Designing an antibody Fv against the helix-turn-helix domain of HptR

A surface that mixes hydrophobic and charged side chains poses a chemical problem: a binder has to cover the leucines and tyrosines while leaving nearby arginines, aspartates and glutamines with partners or access to water. Such is this mostly helical site on the AraC/XylS-type domain of HptR, a transcriptional regulator from Staphylococcus aureus. All structures and binding outcomes here are computed predictions, not laboratory measurements.

Target sequence: NQIVDQIKQSYQTKVTVSDLIQHIDVSESYAMRTFKDHVGITIVDYLNRYRILQSLQLLDRHYKHYEIADKVGFSEYKMFSYHFKKYLQMSPSDYCKQ

Starting Fv: VH: QVQLQESGPGLVKPSETLSLTCTVSGFSKNIGILHWVRQAPGKGLEWLGVIAGPLGGFYNTPFTSRLTISVDTSKNQFSLKLSSVTAADTAVYYCARHQRGTFQHWGQGTLVTVSS VL: EIVLTQSPDFQSVTPKEKVTITCRASQSISDDLHWYQQKPDQSPKLLIKHASDNQSGIPSRFSGSGSGTDFTLTINSLEAEDAATYYCQQSNNPFATFGQGTKLEIK

Here is the predicted structure of the unmutated complex.
């Protein structure tokens, strides 16, 4: 729960797994294993899924796709587009054409 | 014309699991996104969480350990399971579609009472 | 966590009066604030989206304003059918949070 709460607070920034667990007095490997056992996916996977979920609202409001990547925490549009396609099996442009 | 209908048992015993279904007709979006909101008698609206198709479920913080929201896309059927219920979970439960930050389509709601 | 605080909790009103309901966010949410009307035994109904945009079919007597942390719903000439509970909802972060509600009753 604490890591999920941290993701919700910080997903818009360029955070690392270390940044997300720094307020928890456990090893990184313990935190990652425990998170995956409880949540079913990795911390990084959850973070990127959360970022993509948040991007859908911005796409629905017709923000420029370039701006959306930065607003949801991806350093480059290429990374945003990659993860969007990875999870949703379509490009951001294809989503908007629906 | 999207239509949403909640269904499930109206009475659940304490410590058991509350289980509800939302059936969606007229579904036009391709990735199956649906939210659940509840309202205790005389109280306000409380967002529970969302299932966002292939992205998975995302839950309001107080419910993260007890709540599972899922979808069966072959049936256009969405499910809510809330474990270890108490009287505080007595509420009308709504499913709702979210668009551009707002909930424009709601089911009619179903009252679930948690009582011995 | 973003907390939305509405004022007042309850107001007894007379038809034709101007009614003002406020919603204050615990942190800035830009214009990501929406208003709903809920009548007894009914599902909520979207009135205003993004602070000031009336949803299609909503009478012009309803208007919204605000940005950042302070938002207002105004009913310029109350009608009897406007007796209901009104909720604000933010969509900035987390995905959704509702205010506690403001109940309007006809005097």
């Amino acid at each position: 729960n604490q890591i999920v709460d941290q993701i919700k607070q910080s997903y818009q920034t360029k955070v690392t797994v270390s940044d997300l667990i720094q307020h928890i007095d456990v090893s990184e490997s313990y935190a990652m294993r425990t998170f995956k056992d409880h949540v079913g996916i990795t911390i990084v996977d959850y973070l990127n899924r959360y970022r993509i979920l948040q991007s859908l609202q911005l796409l629905d409001r017709h923000y420029k796709h370039y701006e959306i990547a930065d607003k949801v925490g991806f350093s480059e549009y290429k990374m945003f587009s990659y993860h969007f396609k990875k999870y949703l099996q379509m490009s951001p442009s294809d989503y908007c054409k629906q | 014309q999207v239509q949403l209908q909640e269904s499930g048992p109206g009475l659940v015993k304490p410590s058991e699991t509350l289980s509800l279904t939302c059936t969606v007709s007229g579904f036009s979006k391709n990735i199956g996104i649906l939210h659940w909101v509840r309202q205790a008698p005389g109280k306000g609206l409380e967002w529970l969480g969302v299932i966002a198709g292939p992205l998975g479920g995302f839950y309001n913080t107080p419910f993260t350990s007890r709540l599972t929201i899922s979808v069966d896309t072959s049936k256009n059927q969405f499910s809510l399971k809330l474990s270890s219920v108490t009287a505080a979970d007595t509420a009308v439960y709504y499913c709702a579609r979210h668009q551009r930050g707002t909930f424009q389509h709601w089911g009619q709601g179903t009252l679930v009472t948690v009582s011995s | 966590e973003i907390v939305l605080t509405q004022s007042p909790d309850f107001q007894s009103v007379t038809p034709k009066e101007k009614v003002t309901i406020t919603c204050r966010a615990s942190q800035s949410i830009s214009d990501d604030l929406h208003w709903y009307q809920q009548k007894p035994d009914q599902s909520p109904k979207l009135l205003i989206k993004h602070a000031s945009d009336n949803q299609s079919g909503i009478p012009s007597r309803f208007s919204g304003s605000g940005s950042g942390t302070d938002f207002t719903l105004t009913i310029n000439s109350l009608e009897a059918e406007d007796a209901a509970t009104y909720y604000c909802q933010q969509s900035n972060n987390p995905f959704a949070t509702f205010g506690q509600g403001t109940k309007l009753e006809i005097k």

Numbering is sequential along each chain and follows no antibody scheme. Binder residues carry VH or VL, and unprefixed residues belong to the target. Each step makes substitutions in the baseline, the best design so far.

Problem 1. VH K29 grazes target Q98, VH N30 hydrogen-bonds to it, and VL N92 brushes Q54. What do VH K29P, VH N30R and VL N92L do together?

Solution. The step is predicted to be neutral, and the baseline stands. Both VH positions let go of the target, and VL L92 makes only glancing contact. Gains elsewhere, including a hydrogen bond from VL S91 to Q57, may compensate.

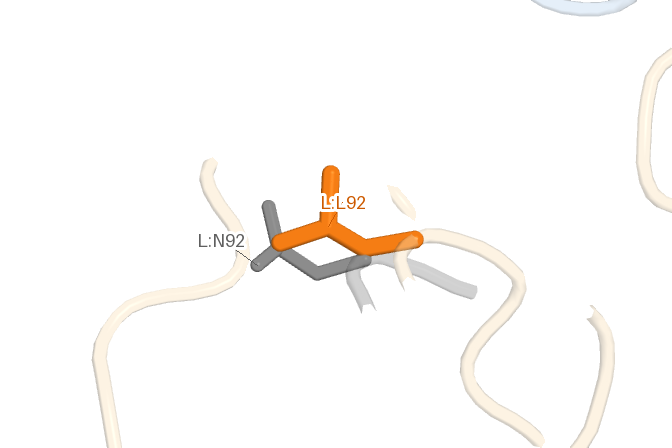
VL N92L, with the old side chain gray and the new one orange; target residues, blue in other close-ups, are too distant to be drawn. These views use one predicted model apiece and draw its polar contacts as dashes; the text counts only contacts that most of the models share.

Problem 2. VH F58, in CDR-H2, lies against Y46, R49, Y50 and L53. How does VH F58I fare?

Solution. It scores level with the baseline and is not kept. Isoleucine reaches the same residues, suggesting that an aromatic ring is not essential. The pose shifts, trading some contacts with R49 and I52 for others with Y87 and L88.

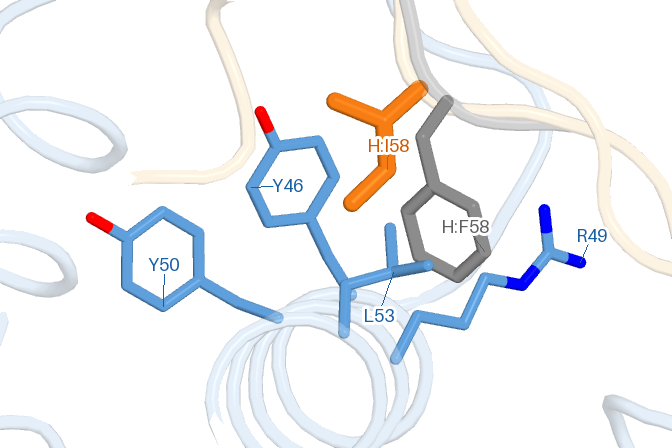
VH F58I beside Y46, R49, Y50 and L53, with the old binder laid onto the new pose.

Problem 3. What does VH F58V do in the same patch of Y46, R49, Y50 and L53?

Solution. This variant is predicted to bind worse. The pose shifts with losses like those seen for isoleucine, but valine also gives up Y50. It is probably too short to span the patch.

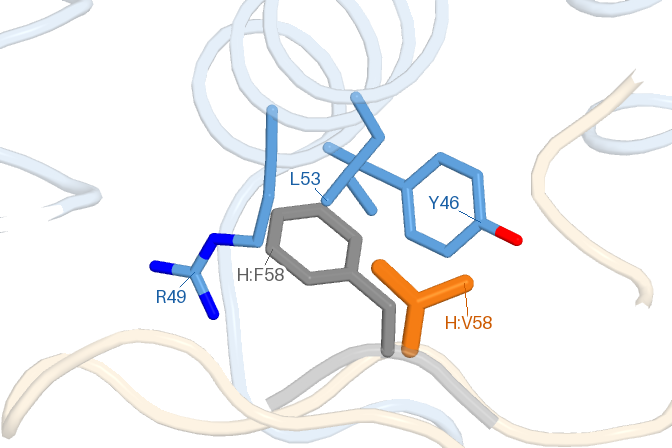
VH F58V with Y46, R49 and L53, the old binder overlaid on the new pose.

Problem 4. VH N30 hydrogen-bonds to target Q98, VH G56 skims R49, and VH Q99 has no stable partner. What follows from VH N30K, VH G56S and VH Q99Y?

Solution. The combination probably scores below the baseline. VH Y99 takes over the hydrogen bond to target Q98, but the Fv moves and VH L55 comes away from R49 and I52. That loss may outweigh the gain, though no single substitution can be blamed.

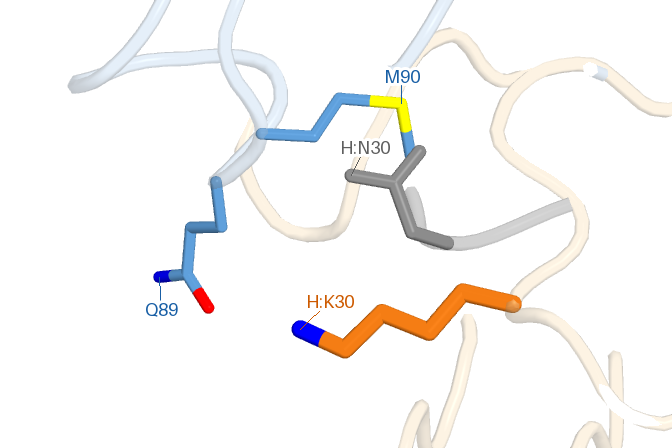
VH N30K near Q89 and M90, the old binder overlaid on the new pose.

Problem 5. VH F58W enlarges the ring that rests on Y46, R49, Y50 and L53. What is the effect?

Solution. It is predicted to be strongly deleterious. Tryptophan holds only Y50 and L53, and in the shifted pose the hydrogen bonds from VH L55 to R49 and VH T61 to K8 disappear. The indole seems too bulky to sit as phenylalanine does.

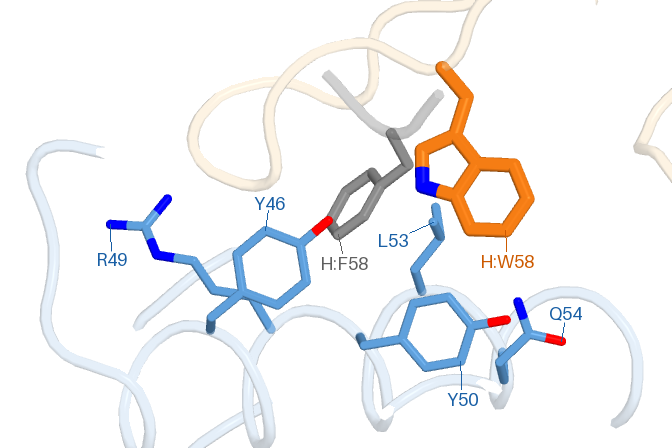
VH F58W among Y46, R49, Y50, L53 and Q54.

Problem 6. VL F95, in CDR-L3, only just reaches L53. How does VL F95L compare?

Solution. It is predicted to bind better and becomes the baseline. Leucine settles against K8 and Y50, and VL N93 gains a hydrogen bond to Q54. A smaller, more flexible hydrophobic side chain probably fits the tyrosine ring and lysine's carbon chain more easily.

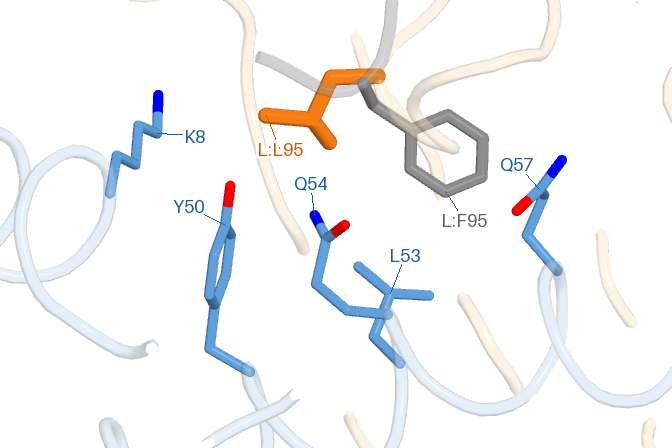
VL F95L with K8, Y50, L53, Q54 and Q57.

Problem 7. VH P54 hydrogen-bonds to R49 through its backbone. What happens with VH P54G?

Solution. Predicted binding is about the same, so proline stays. Glycine makes a backbone-to-backbone hydrogen bond with Y87 instead, while VH T61 loses its bond to K8. The freer loop appears to exchange contacts without net gain.

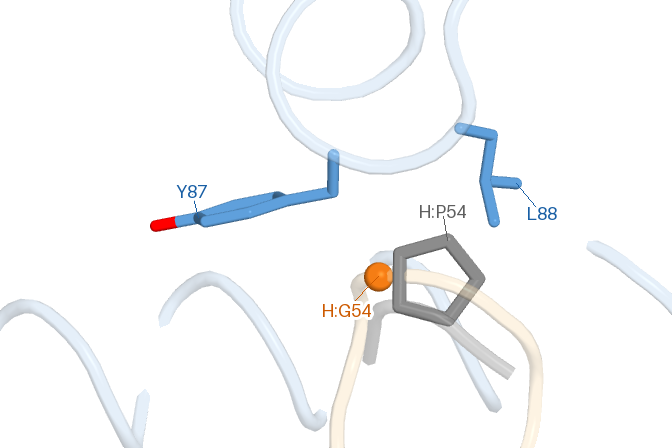
VH P54G next to Y87 and L88.

Problem 8. VH G56, VL H50 and VL N92 lightly touch R49, R61 and Q57, respectively. What comes of VH G56E, VL H50D and VL N92S?

Solution. The design scores below the baseline. Neither new carboxylate forms a salt bridge with the arginines. VL S92 hydrogen-bonds to Q57 and R61, but the pose shifts, and R49 bonds to the backbone of VH E56 in place of VH P54 and VH L55. Displacing CDR-H2 may be the cost.

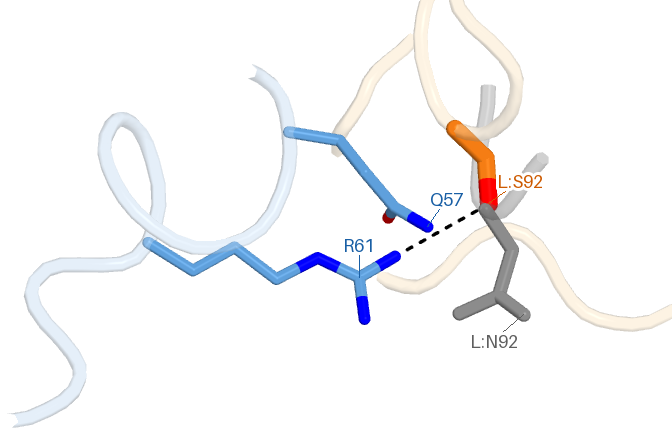
VL N92S beside Q57 and R61.

Problem 9. VH L55 nestles among R49, I52, L53, Y87 and L88, VL N92 grazes Q57, and VL N93 hydrogen-bonds to Q54. How do VH L55W, VL N92Q and VL N93V fare?

Solution. Together they are predicted to bind far worse. The pose changes, with tryptophan lying against R49, K86 and Y87 and leaving I52, L53 and L88. Valine's side chain cannot hydrogen-bond to Q54. Either loss could matter, and this step does not separate them.

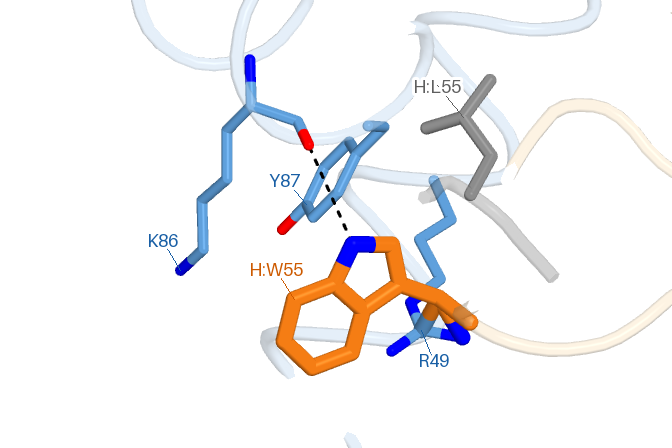
VH L55W with R49, K86 and Y87, the old binder overlaid on the new pose.

Problem 10. VH P54 bonds to R49, VH R100 brushes D60, H62 and target Q98, and VL D32 bonds to Q57 and forms a salt bridge with R61. What do VH P54G, VH R100K and VL D32N do?

Solution. The set is predicted to be beneficial, and all three substitutions enter the baseline. Glycine keeps the backbone bond to R49, lysine rests against D60, and asparagine hydrogen-bonds to R61. Since VH P54G alone is neutral, the gain probably involves the other substitutions.

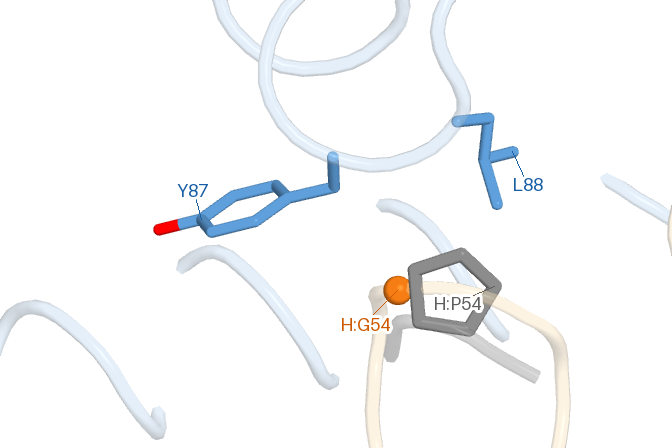
VH P54G near Y87 and L88.

Problem 11. VH K29 skims target Q98, VL N93 bonds to Q54, and VL P94 lies on L53, Q54 and Q57. What is the result of VH K29P, VL N93S and VL P94A?

Solution. The variant scores about even with the baseline, which stays. Serine keeps the Q54 bond, and alanine, which has the amide hydrogen that proline lacks, adds a backbone bond to Q54. VH I31 loses its packing against L88 and Y95, perhaps cancelling the gain.

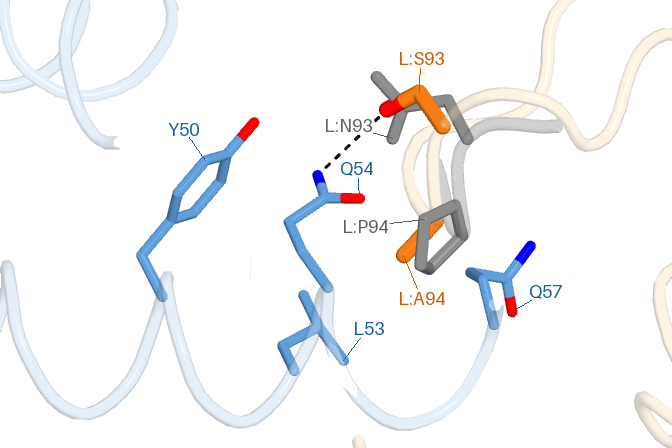
VL P94A and VL N93S with Y50, L53, Q54 and Q57.

Problem 12. VH G101 grazes D60, VL H50 leans on R61, and the backbone of VL N92 bonds to Q57. How do VH G101E, VL H50W and VL N92T compare?

Solution. The prediction is for worse binding, although glutamate forms a salt bridge with R61 and tryptophan still leans on that arginine. Threonine loses the Q57 bond, and VH T61 trades K8 for D5. The contacts do not clearly explain the decline.

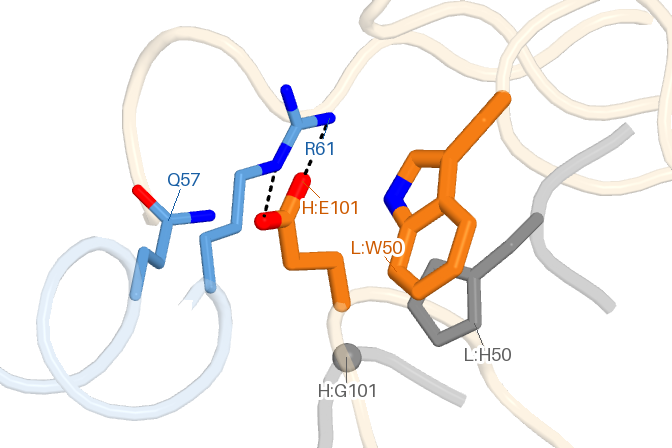
VH G101E and VL H50W beside Q57 and R61.

Problem 13. VL N32 hydrogen-bonds to R61. What does the reversion VL N32D do?

Solution. It is predicted to be neutral and is not adopted. The R61 salt bridge and Q57 bond return while neighboring VL contacts lapse, so charge here seems optional. This variant differs from that of step 7 only by VH R100K, which points to lysine, at least alongside VH G54, as the source of the gain in step 10.

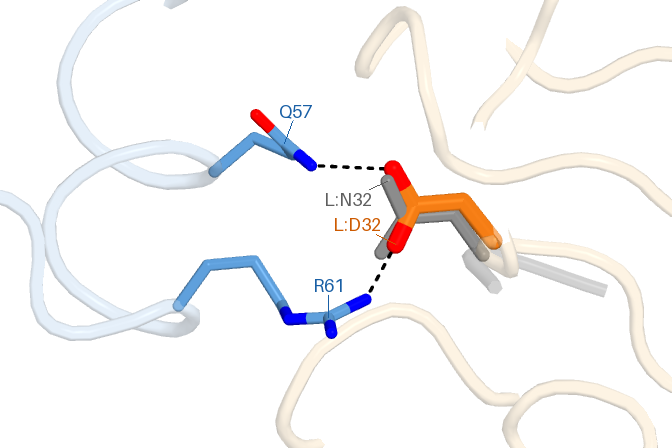
VL N32D with Q57 and R61.

Problem 14. VH N30 now rests against target Q98. What changes with VH N30H?

Solution. Predicted binding hardly moves, and the baseline holds. Histidine keeps that contact and adds a backbone hydrogen bond, but VH Y59 and VH T61 lose their bonds to K8. The changes at the two ends of the site may offset each other.

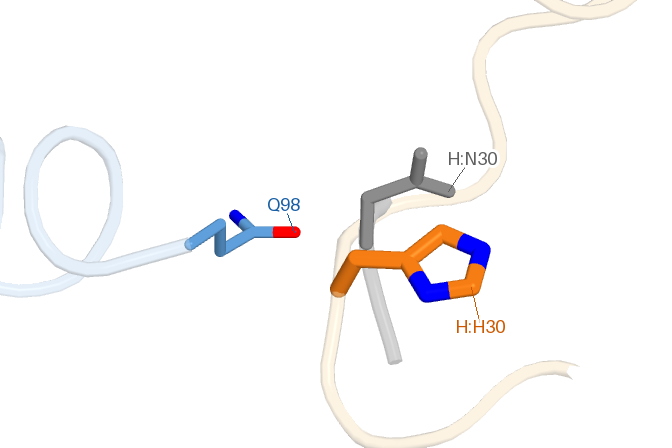
VH N30H beside target Q98.

Problem 15. VH H98, in CDR-H3, makes slight contact with D60. How does VH H98Y fare?

Solution. It scores on a par with the baseline and is set aside. Tyrosine finds no lasting partner, which suggests that histidine's contact contributes little.

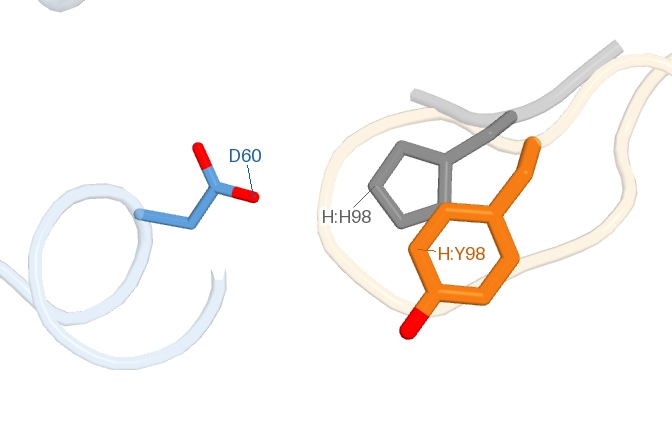
VH H98Y near D60.

Problem 16. VH H98 brushes D60, VL N32 bonds to R61, and VL P94 covers L53, Q54 and Q57. What follows from VH H98Q, VL N32D and VL P94A?

Solution. The design is predicted to bind slightly better and becomes the baseline. VH Q98 hydrogen-bonds to Q57, aspartate restores the R61 salt bridge, and alanine keeps proline's packing while adding a backbone bond to Q54. These polar gains may add up, but none can take the credit alone.

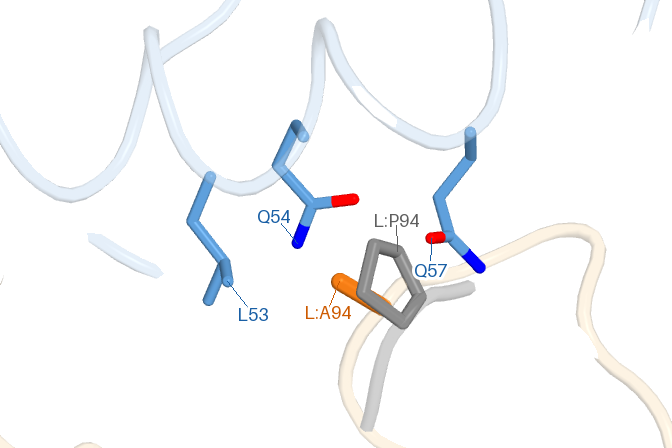
VL P94A with L53, Q54 and Q57.

This last design is the best overall and is predicted to bind far better than the start, with a confidently modelled interface. It carries VH P54G, VH H98Q, VH R100K, VL P94A and VL F95L.

Final Fv: VH: QVQLQESGPGLVKPSETLSLTCTVSGFSKNIGILHWVRQAPGKGLEWLGVIAGGLGGFYNTPFTSRLTISVDTSKNQFSLKLSSVTAADTAVYYCARQQKGTFQHWGQGTLVTVSS VL: EIVLTQSPDFQSVTPKEKVTITCRASQSISDDLHWYQQKPDQSPKLLIKHASDNQSGIPSRFSGSGSGTDFTLTINSLEAEDAATYYCQQSNNALATFGQGTKLEIK

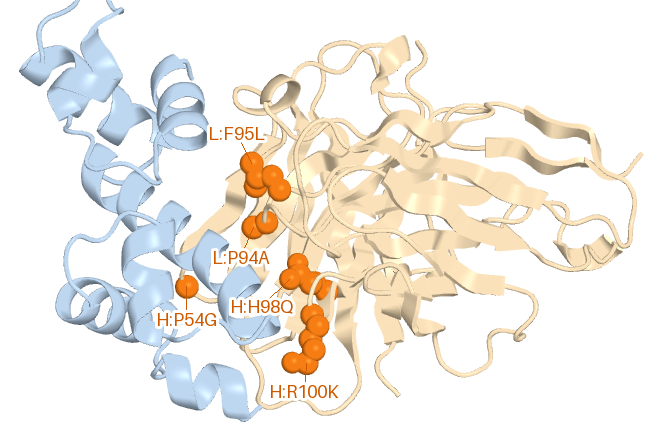
The final complex, with the target pale blue, the binder pale orange and side chains that differ from the start as orange spheres.

The predictions favor a hydrophobic center built from moderately sized side chains. VH L55 sits among R49, I52, L53, Y87 and L88, with the CDR-H2 backbone bonded to R49. VH position 58 takes phenylalanine or isoleucine to span Y46, R49, Y50 and L53, and VL position 95 prefers leucine to phenylalanine against K8 and Y50. VH I31, never varied, covers L88, M90 and Y95.

Around that center, the predictions favor lysine at VH position 100 beside D60, aspartate or asparagine at VL position 32 facing R61, and hydrogen bonds from CDR-L3 and possibly VH Q98 to Q54 and Q57. They disfavor valine and especially tryptophan at VH position 58. Tryptophan at VH position 55 and extra acidic residues near R49 or R61 also look best avoided, although they appear only in combination with other substitutions.